Target, a DNA/RNA-binding Alba-like domain-containing protein from Ogataea: MDEAVLKHLQRVPNLEQVVVRKNDGIKEKLDVLLSKCEQTPANIVLMAENEGIQKLLTIVEIMKRKHPTHQQFNKLTYREKSREASGPQDELRLQKPIKMPILYIYLHIGTDDSKTIDMDELKSQLADADWSCQSSSN

Starting binder, a nanobody (VHH): QVQLQESGGGLVQPGGSLRLSCAASGSISSIDIMGWYRQVPGKERELVATIFSNGNTYFADSARGRFTISRGNAKNTVYLQMNNLKPEDTAVYYCWSFDVRSRVGITWGQGTQVTVSS

The site spans a helical surface (target Ile53, Gln54, Leu57, Glu61), neighboring strands (Asn74, Leu76, Tyr78, Lys99, Pro101, Leu103) and loops around Asn50 and Ser132. Numbering is sequential along each chain, with no antibody scheme. All structures and binding outcomes here are computed, not measured.

## Step 1: CDR3

Val100→Ser, Arg101→Leu and Val104→Ser come together. Val100 rests on target Asn74 and Leu76, while Arg101 and Val104 only graze target Ser132 and Gln134. Predicted affinity is lower, so the starting design remains the running best. No reliable pose emerges, but serine at 100 plausibly offers too little nonpolar surface for target Leu76.

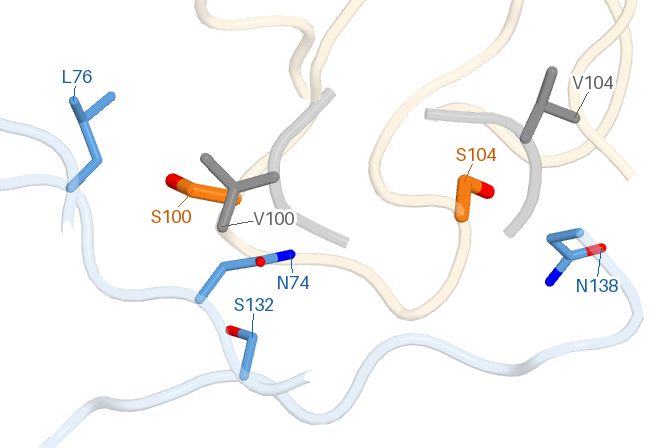
Val100→Ser and Val104→Ser near target Asn74, Leu76 and Ser132, with old side chains gray, new ones orange and target residues blue. Here and below, any dashes link polar atoms that lie close in one sampled model; a bond that most other predictions lack is treated as absent in the text.

## Step 2: CDR3

Phe98→Met replaces a ring lying against target Leu57, Asn74 and Leu103. Arg103→Ser and Val104→Ser alter residues that skim the target near Gln134. The variant is expected to be a weaker binder and is dropped. Its placement is uncertain, though flexible methionine may fill the ring's space poorly.

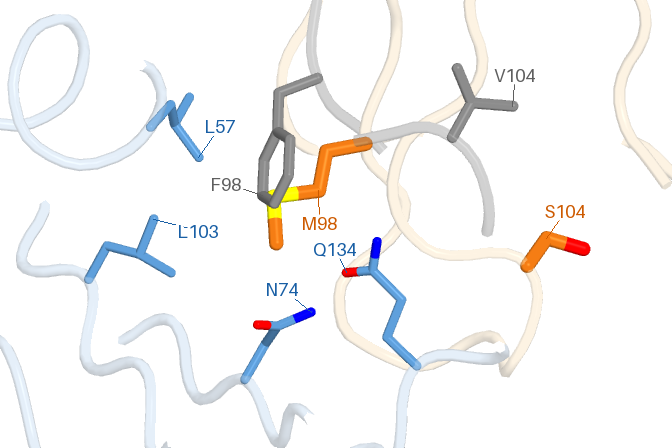
Phe98→Met and Val104→Ser with target Leu57, Asn74, Leu103 and Gln134.

## Step 3: CDR2 and CDR3

Asn54→Trp and Ser102→Gly change residues that contact target Tyr78 and brush target Gln134, respectively. The pair is predicted to be advantageous and becomes the running best. Trp54 spreads over target Leu76, Lys99 and Pro101, while Gly102 makes no lasting contact. The broad indole probably buries more nonpolar surface, though its effect is not isolated.

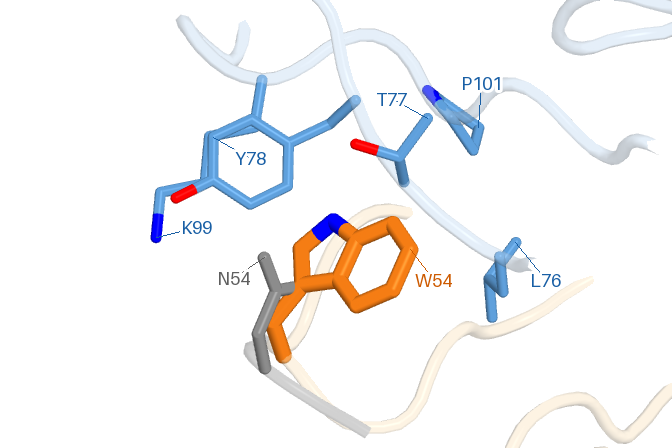
Asn54→Trp with target Leu76, Tyr78, Lys99 and Pro101.

## Step 4: CDR3

Trp96→Phe shrinks the aromatic covering target Gln54 and Leu57, alongside Arg101→Thr and Val104→Leu at the edge of the interface. These changes are expected to hurt and are discarded. Without a dependable pose, reduced coverage of the target helix is only a possible cause.

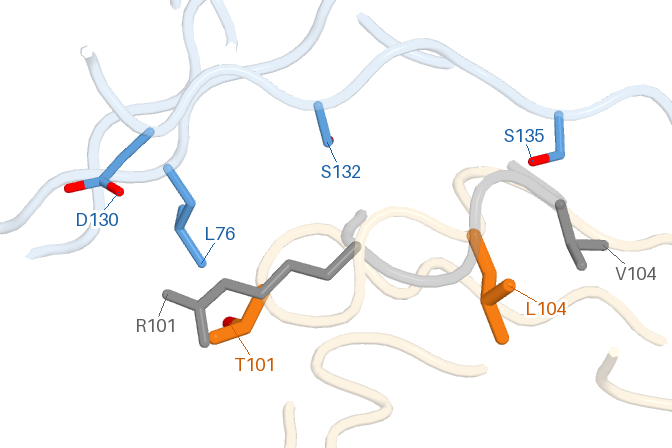
Val104→Leu and Arg101→Thr with target Leu76, Asp130, Ser132 and Ser135.

## Step 5: CDR1 and CDR3

The changes are Ile31→Pro, Arg103→His and Ile106→Leu. Ile31 has no stable partner, Arg103 shares a backbone hydrogen bond with target Ser135, and Ile106 lies against target Leu57 and Glu61. Predicted affinity is higher, and all three are carried forward.

His103 keeps that bond, adds others to target Ser135 and the Cys133 backbone, and nestles against target Ser132. Binder Val100 gains a backbone bond to Ser132 but leaves target Leu76. Contacts at 31 and 106 are unchanged, so the likeliest explanation is a compact, polar ring fastening CDR3 to this loop.

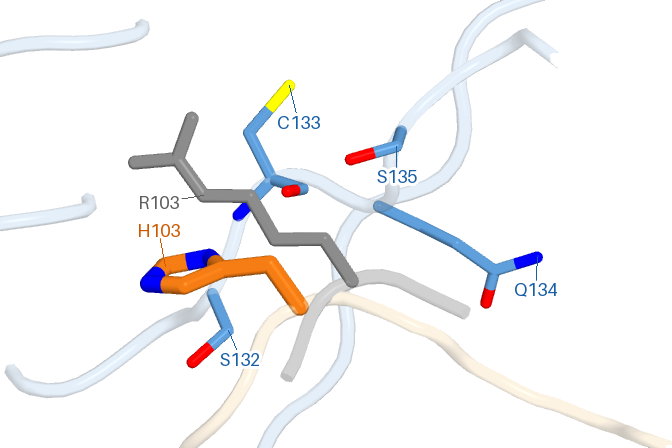
Arg103→His beside target Ser132, Cys133, Gln134 and Ser135.

## Step 6: CDR2 and CDR3

Phe52→Ile removes a ring from target Ile53 and Pro101. Trp54→Gln removes another from target Leu76, Lys99 and Pro101, where it also bonds to the Lys99 backbone. Gly105→Asn adds a side chain near target Gln134.

Predicted affinity is far lower, and the running best stands. The binder shifts, leaving Ile52 and Gln54 with only glancing contacts. Asn105 hydrogen-bonds to target Gln72 and Gln134, apparently too little to offset two lost aromatics.

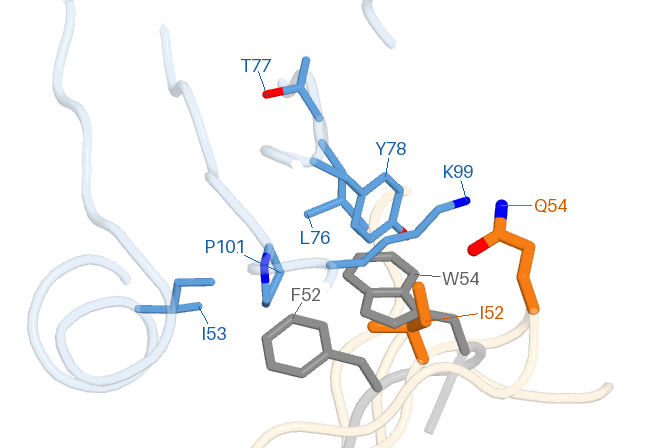
Trp54→Gln and Phe52→Ile with target Ile53, Leu76, Tyr78, Lys99 and Pro101.

## Step 7: CDR1 and CDR3

Asp32→Ile changes a residue touching target Leu76. Val100→Asp changes one that meets target Asn74 and bonds through its backbone to target Ser132. The combination is predicted to be severely damaging and is rejected. In a shifted pose, Asp100 hydrogen-bonds to target Tyr78, Ile32 makes little contact, and binder Arg45 approaches the like-charged target Arg65. A carboxylate may be costly to bury at the original site.

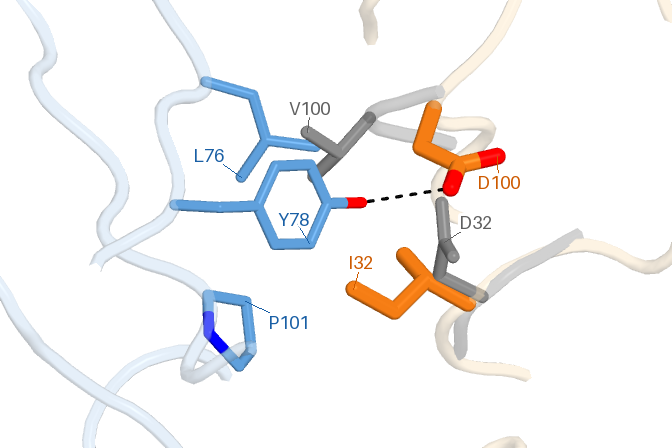
Val100→Asp and Asp32→Ile near target Leu76, Tyr78 and Pro101, with the old binder overlaid on the new pose.

## Step 8: CDR2 and CDR3

Tyr58→Ile replaces a residue that hydrogen-bonds to target Asn50 and also contacts target Glu51 and Pro101. Val100→Ile adds a carbon beside target Asn74. This design is expected to be a stronger binder and takes over as the running best.

Ile58 retains contact with Asn50 and Glu51, without the hydrogen bond. Ile100 keeps the backbone bond to target Ser132 while reaching target Leu76. Binder Phe52 also gains Leu76, and Trp54 gains target Tyr78. Better nonpolar packing probably outweighs the losses, which include binder Asp32 on Leu76 and Thr50 on target Gln54.

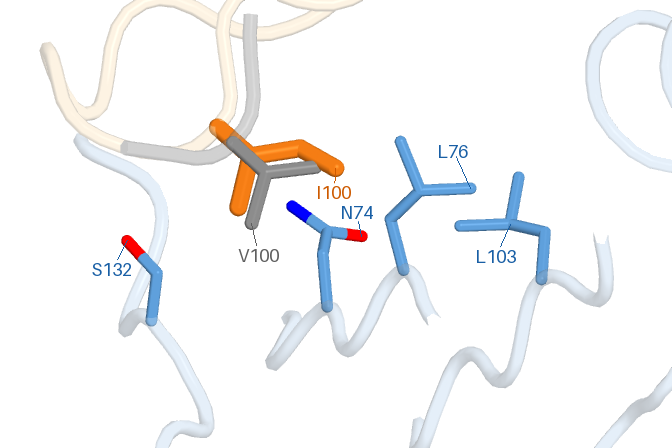
Val100→Ile with target Asn74, Leu76, Leu103 and Ser132.

## Step 9: CDR3

His103→Ser alters the residue bonded to target Ser132, Cys133 and Ser135, and Leu106→Met the one against target Leu57 and Glu61. Predicted affinity is much lower, so neither is kept. Met106 preserves both contacts, but Ser103 touches only target Asn138, and binder Ile100 loses its bond to Ser132. Release of the target loop is the likelier cause.

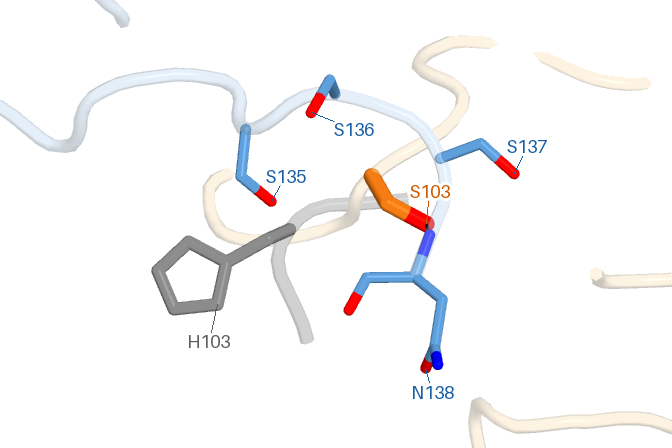
His103→Ser near target Ser135 to Asn138, with the old binder overlaid on the new pose.

## Step 10: CDR2 and CDR3

Trp54→Asn and Leu106→Ile restore two starting residues. Trp54 covers target Leu76, Tyr78, Lys99 and Pro101, and Leu106 meets target Leu57 and Glu61. The reversions are expected to hurt badly and are set aside. Ile106 keeps both partners, whereas Asn54 reaches only Tyr78, again suggesting that the indole matters. Two binder hydrogen bonds to target Ser132 also disappear.

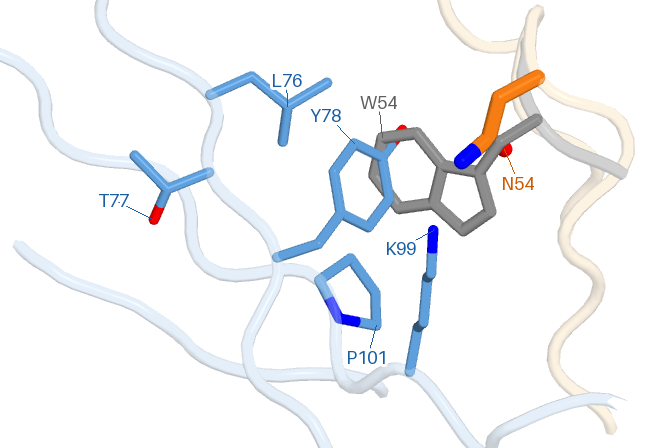
Trp54→Asn with target Leu76, Tyr78, Lys99 and Pro101.

## Step 11: CDR2 and CDR3

Phe52→Leu changes the ring bridging target Ile53, Leu76 and Pro101, and Gly105→Arg puts a long side chain near target Gln134. A far weaker binder is expected, leaving the running best in place. The pose moves, Leu52 holds only Pro101, and Arg105 finds no consistent partner. Leucine seems too small to span the patch, though the arginine may share the blame.

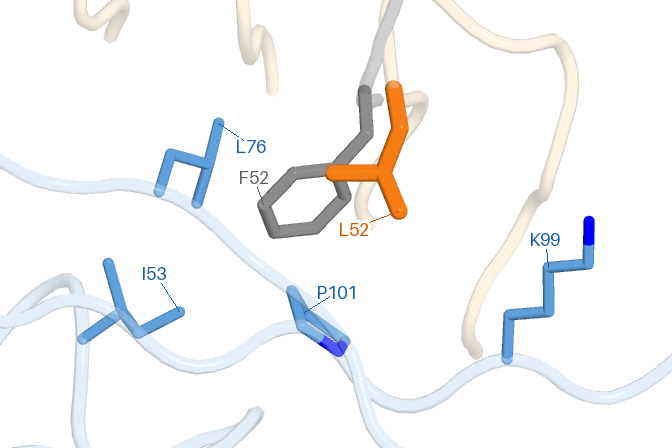
Phe52→Leu with target Ile53, Leu76, Lys99 and Pro101.

## Step 12: CDR3

Asp99→Asn, Ile100→Val and Leu106→Ile are all conservative. Asp99 has no stable contact, Ile100 meets target Asn74, Leu76 and Ser132, and Leu106 meets target Leu57 and Glu61. Together they are predicted to be highly damaging, and none is retained. As the binder shifts, Val100 loses the Ser132 bond, Ile106 loses Leu57, and His103 loses its bonds to target Ser132 and Cys133. Small differences may add up to reposition CDR3.

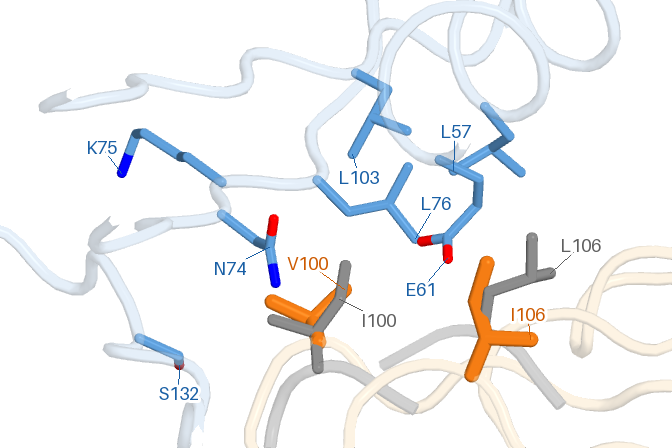
Ile100→Val and Leu106→Ile with target Leu57, Glu61, Asn74, Leu76 and Ser132.

## Step 13: CDR2 and CDR3

Trp54→Asn, His103→Gly and Leu106→Ile act on residues facing the target's strands, Ser132 loop and helix, respectively. Predicted affinity is far lower, and the variant is discarded. Asn54 again contacts only target Tyr78, while Ile106 keeps its partners. Gly103 still bonds to target Ser135 but loses Ser132 and Cys133, suggesting that those contacts need the histidine side chain.

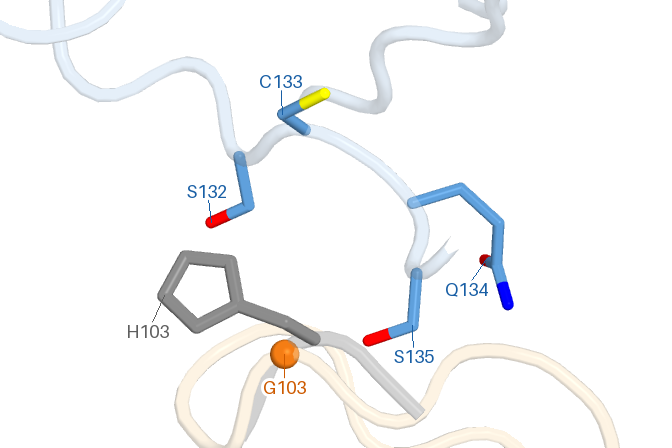
His103→Gly beside target Ser132, Cys133, Gln134 and Ser135.

## Step 14: CDR2 and CDR3

Ile58→Leu reshapes the residue against target Asn50 and Glu51, and Phe98→Val shortens the one against target Leu57, Asn74 and Leu103. The pair is expected to hurt greatly and is not adopted. No trustworthy pose is found, but valine could leave a cavity where the ring sat.

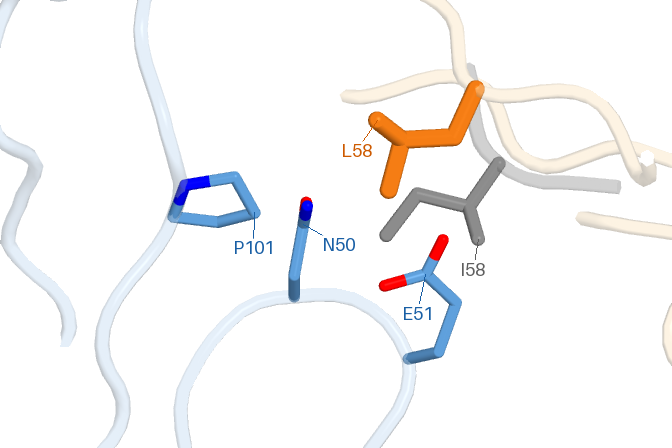
Ile58→Leu with target Asn50, Glu51 and Pro101.

## Step 15: CDR1 and CDR3

Ile33→Met lengthens a residue touching target Leu76, and Val104→Pro stiffens the backbone near target Gln134. The result is expected to be a much weaker binder and is dropped. Met33 adds target Ile53, but binder Phe52 loses Leu76, and Ile100 and His103 lose bonds to target Ser132. Methionine may crowd Phe52, or proline may distort CDR3.

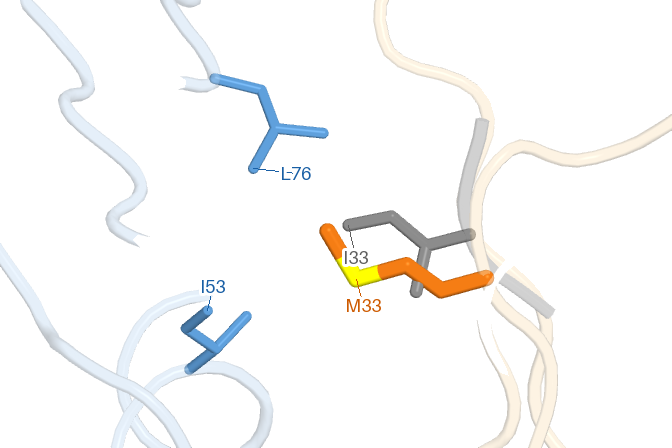
Ile33→Met with target Ile53 and Leu76.

## Step 16: CDR3

Phe98→Lys and Ile100→Ala replace the residues covering target Leu57, Asn74, Leu76 and Leu103. Predicted affinity is sharply lower, so the running best holds. The binder cannot be placed with confidence. Putting a charge among leucines while trimming the nearby packing would plausibly undermine this surface.

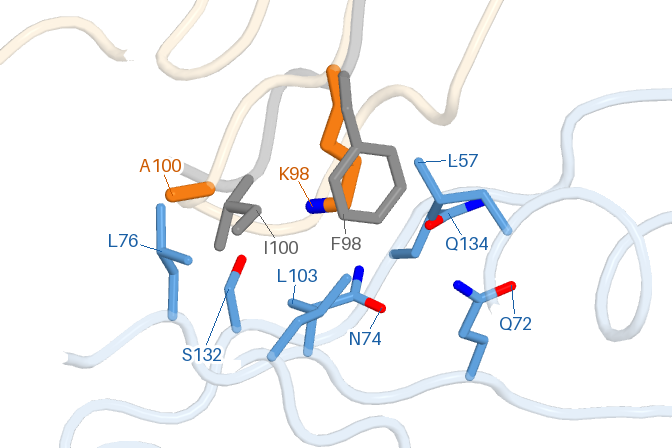
Phe98→Lys and Ile100→Ala near target Leu57, Asn74, Leu76 and Leu103, with the variant overlaid on the earlier pose.

## Step 17: CDR2 and CDR3

Phe52→His puts a polar ring where phenylalanine meets target Ile53, Leu76 and Pro101. Leu106→Lys puts a charge where leucine meets target Leu57 and Glu61. The changes are predicted to be very damaging and are rejected. No credible pose results, and any attraction to Glu61 presumably fails to repay the lost hydrophobic contact.

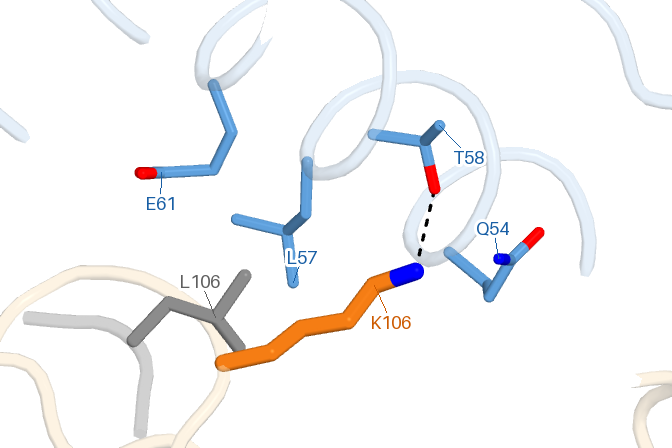
Leu106→Lys with target Gln54, Leu57, Thr58 and Glu61.

## Step 18: CDR3

His103→Thr alters the link to target Ser132, Cys133 and Ser135, while Val104→Ser and Gly105→Asn add polar groups beside target Gln134. Predicted affinity is lower, and the variant is not kept. Thr103 bonds through its backbone to Gln134, Ser104 bonds to target Asn74, and Asn105 to target Lys64 and Gln134. These bonds apparently cannot replace the histidine network and the lost packing of binder Trp54 on target Tyr78 and Phe98 on target Leu103.

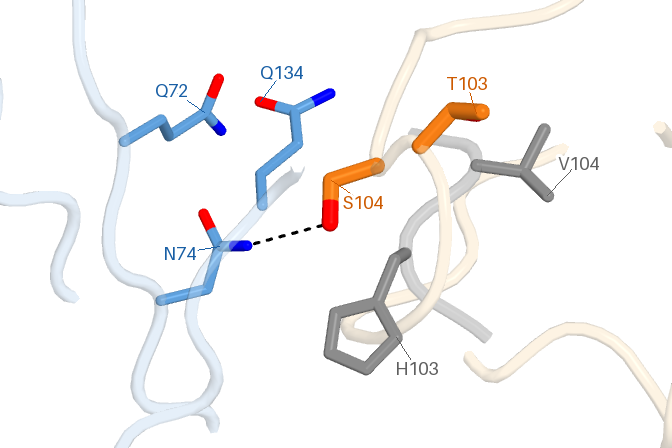
His103→Thr and Val104→Ser near target Gln72, Asn74 and Gln134, with the old binder overlaid on the new pose.

## What this target wants

The best design overall comes from step 8: QVQLQESGGGLVQPGGSLRLSCAASGSISSPDIMGWYRQVPGKERELVATIFSWGNTIFADSARGRFTISRGNAKNTVYLQMNNLKPEDTAVYYCWSFDIRGHVGLTWGQGTQVTVSS

It carries Ile31→Pro, Asn54→Trp, Tyr58→Ile, Val100→Ile, Ser102→Gly, Arg103→His and Ile106→Leu. Its predicted affinity is far higher than the starting design's, and its modelled interface is moderately confident.

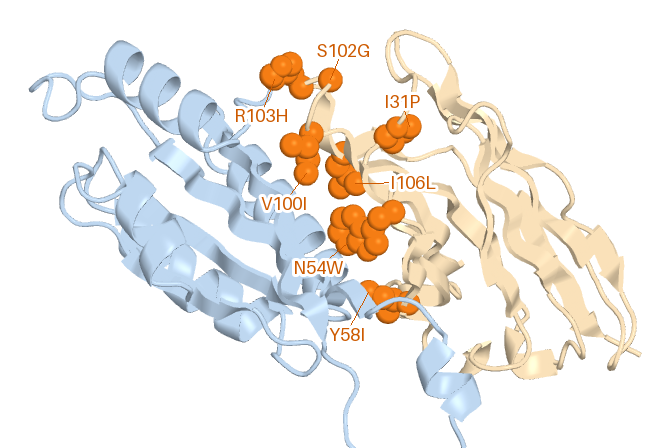
The final complex, with the target pale blue, the binder pale orange and side chains that differ from the start as orange spheres.

The predictions favor broad nonpolar coverage, although every step combines changes, so individual preferences remain inferences. In CDR2, aromatic Phe52 and Trp54 cover the patch around target Leu76 and Pro101, while Ile58 meets target Asn50 and Glu51. In CDR3, aromatic Trp96 and Phe98 and aliphatic Leu106 surround target Leu57, and branched Ile100 spans target Asn74 and Leu76. Polar contacts are favored at the edges, where binder Asn56 bonds to the target Lys99 backbone and His103 to the Ser132–Ser135 loop.

The predictions argue against shrinking the aromatics, placing charges at binder positions 98, 100 or 106, replacing His103 with a small residue, or trading nonpolar packing for scattered hydrogen bonds.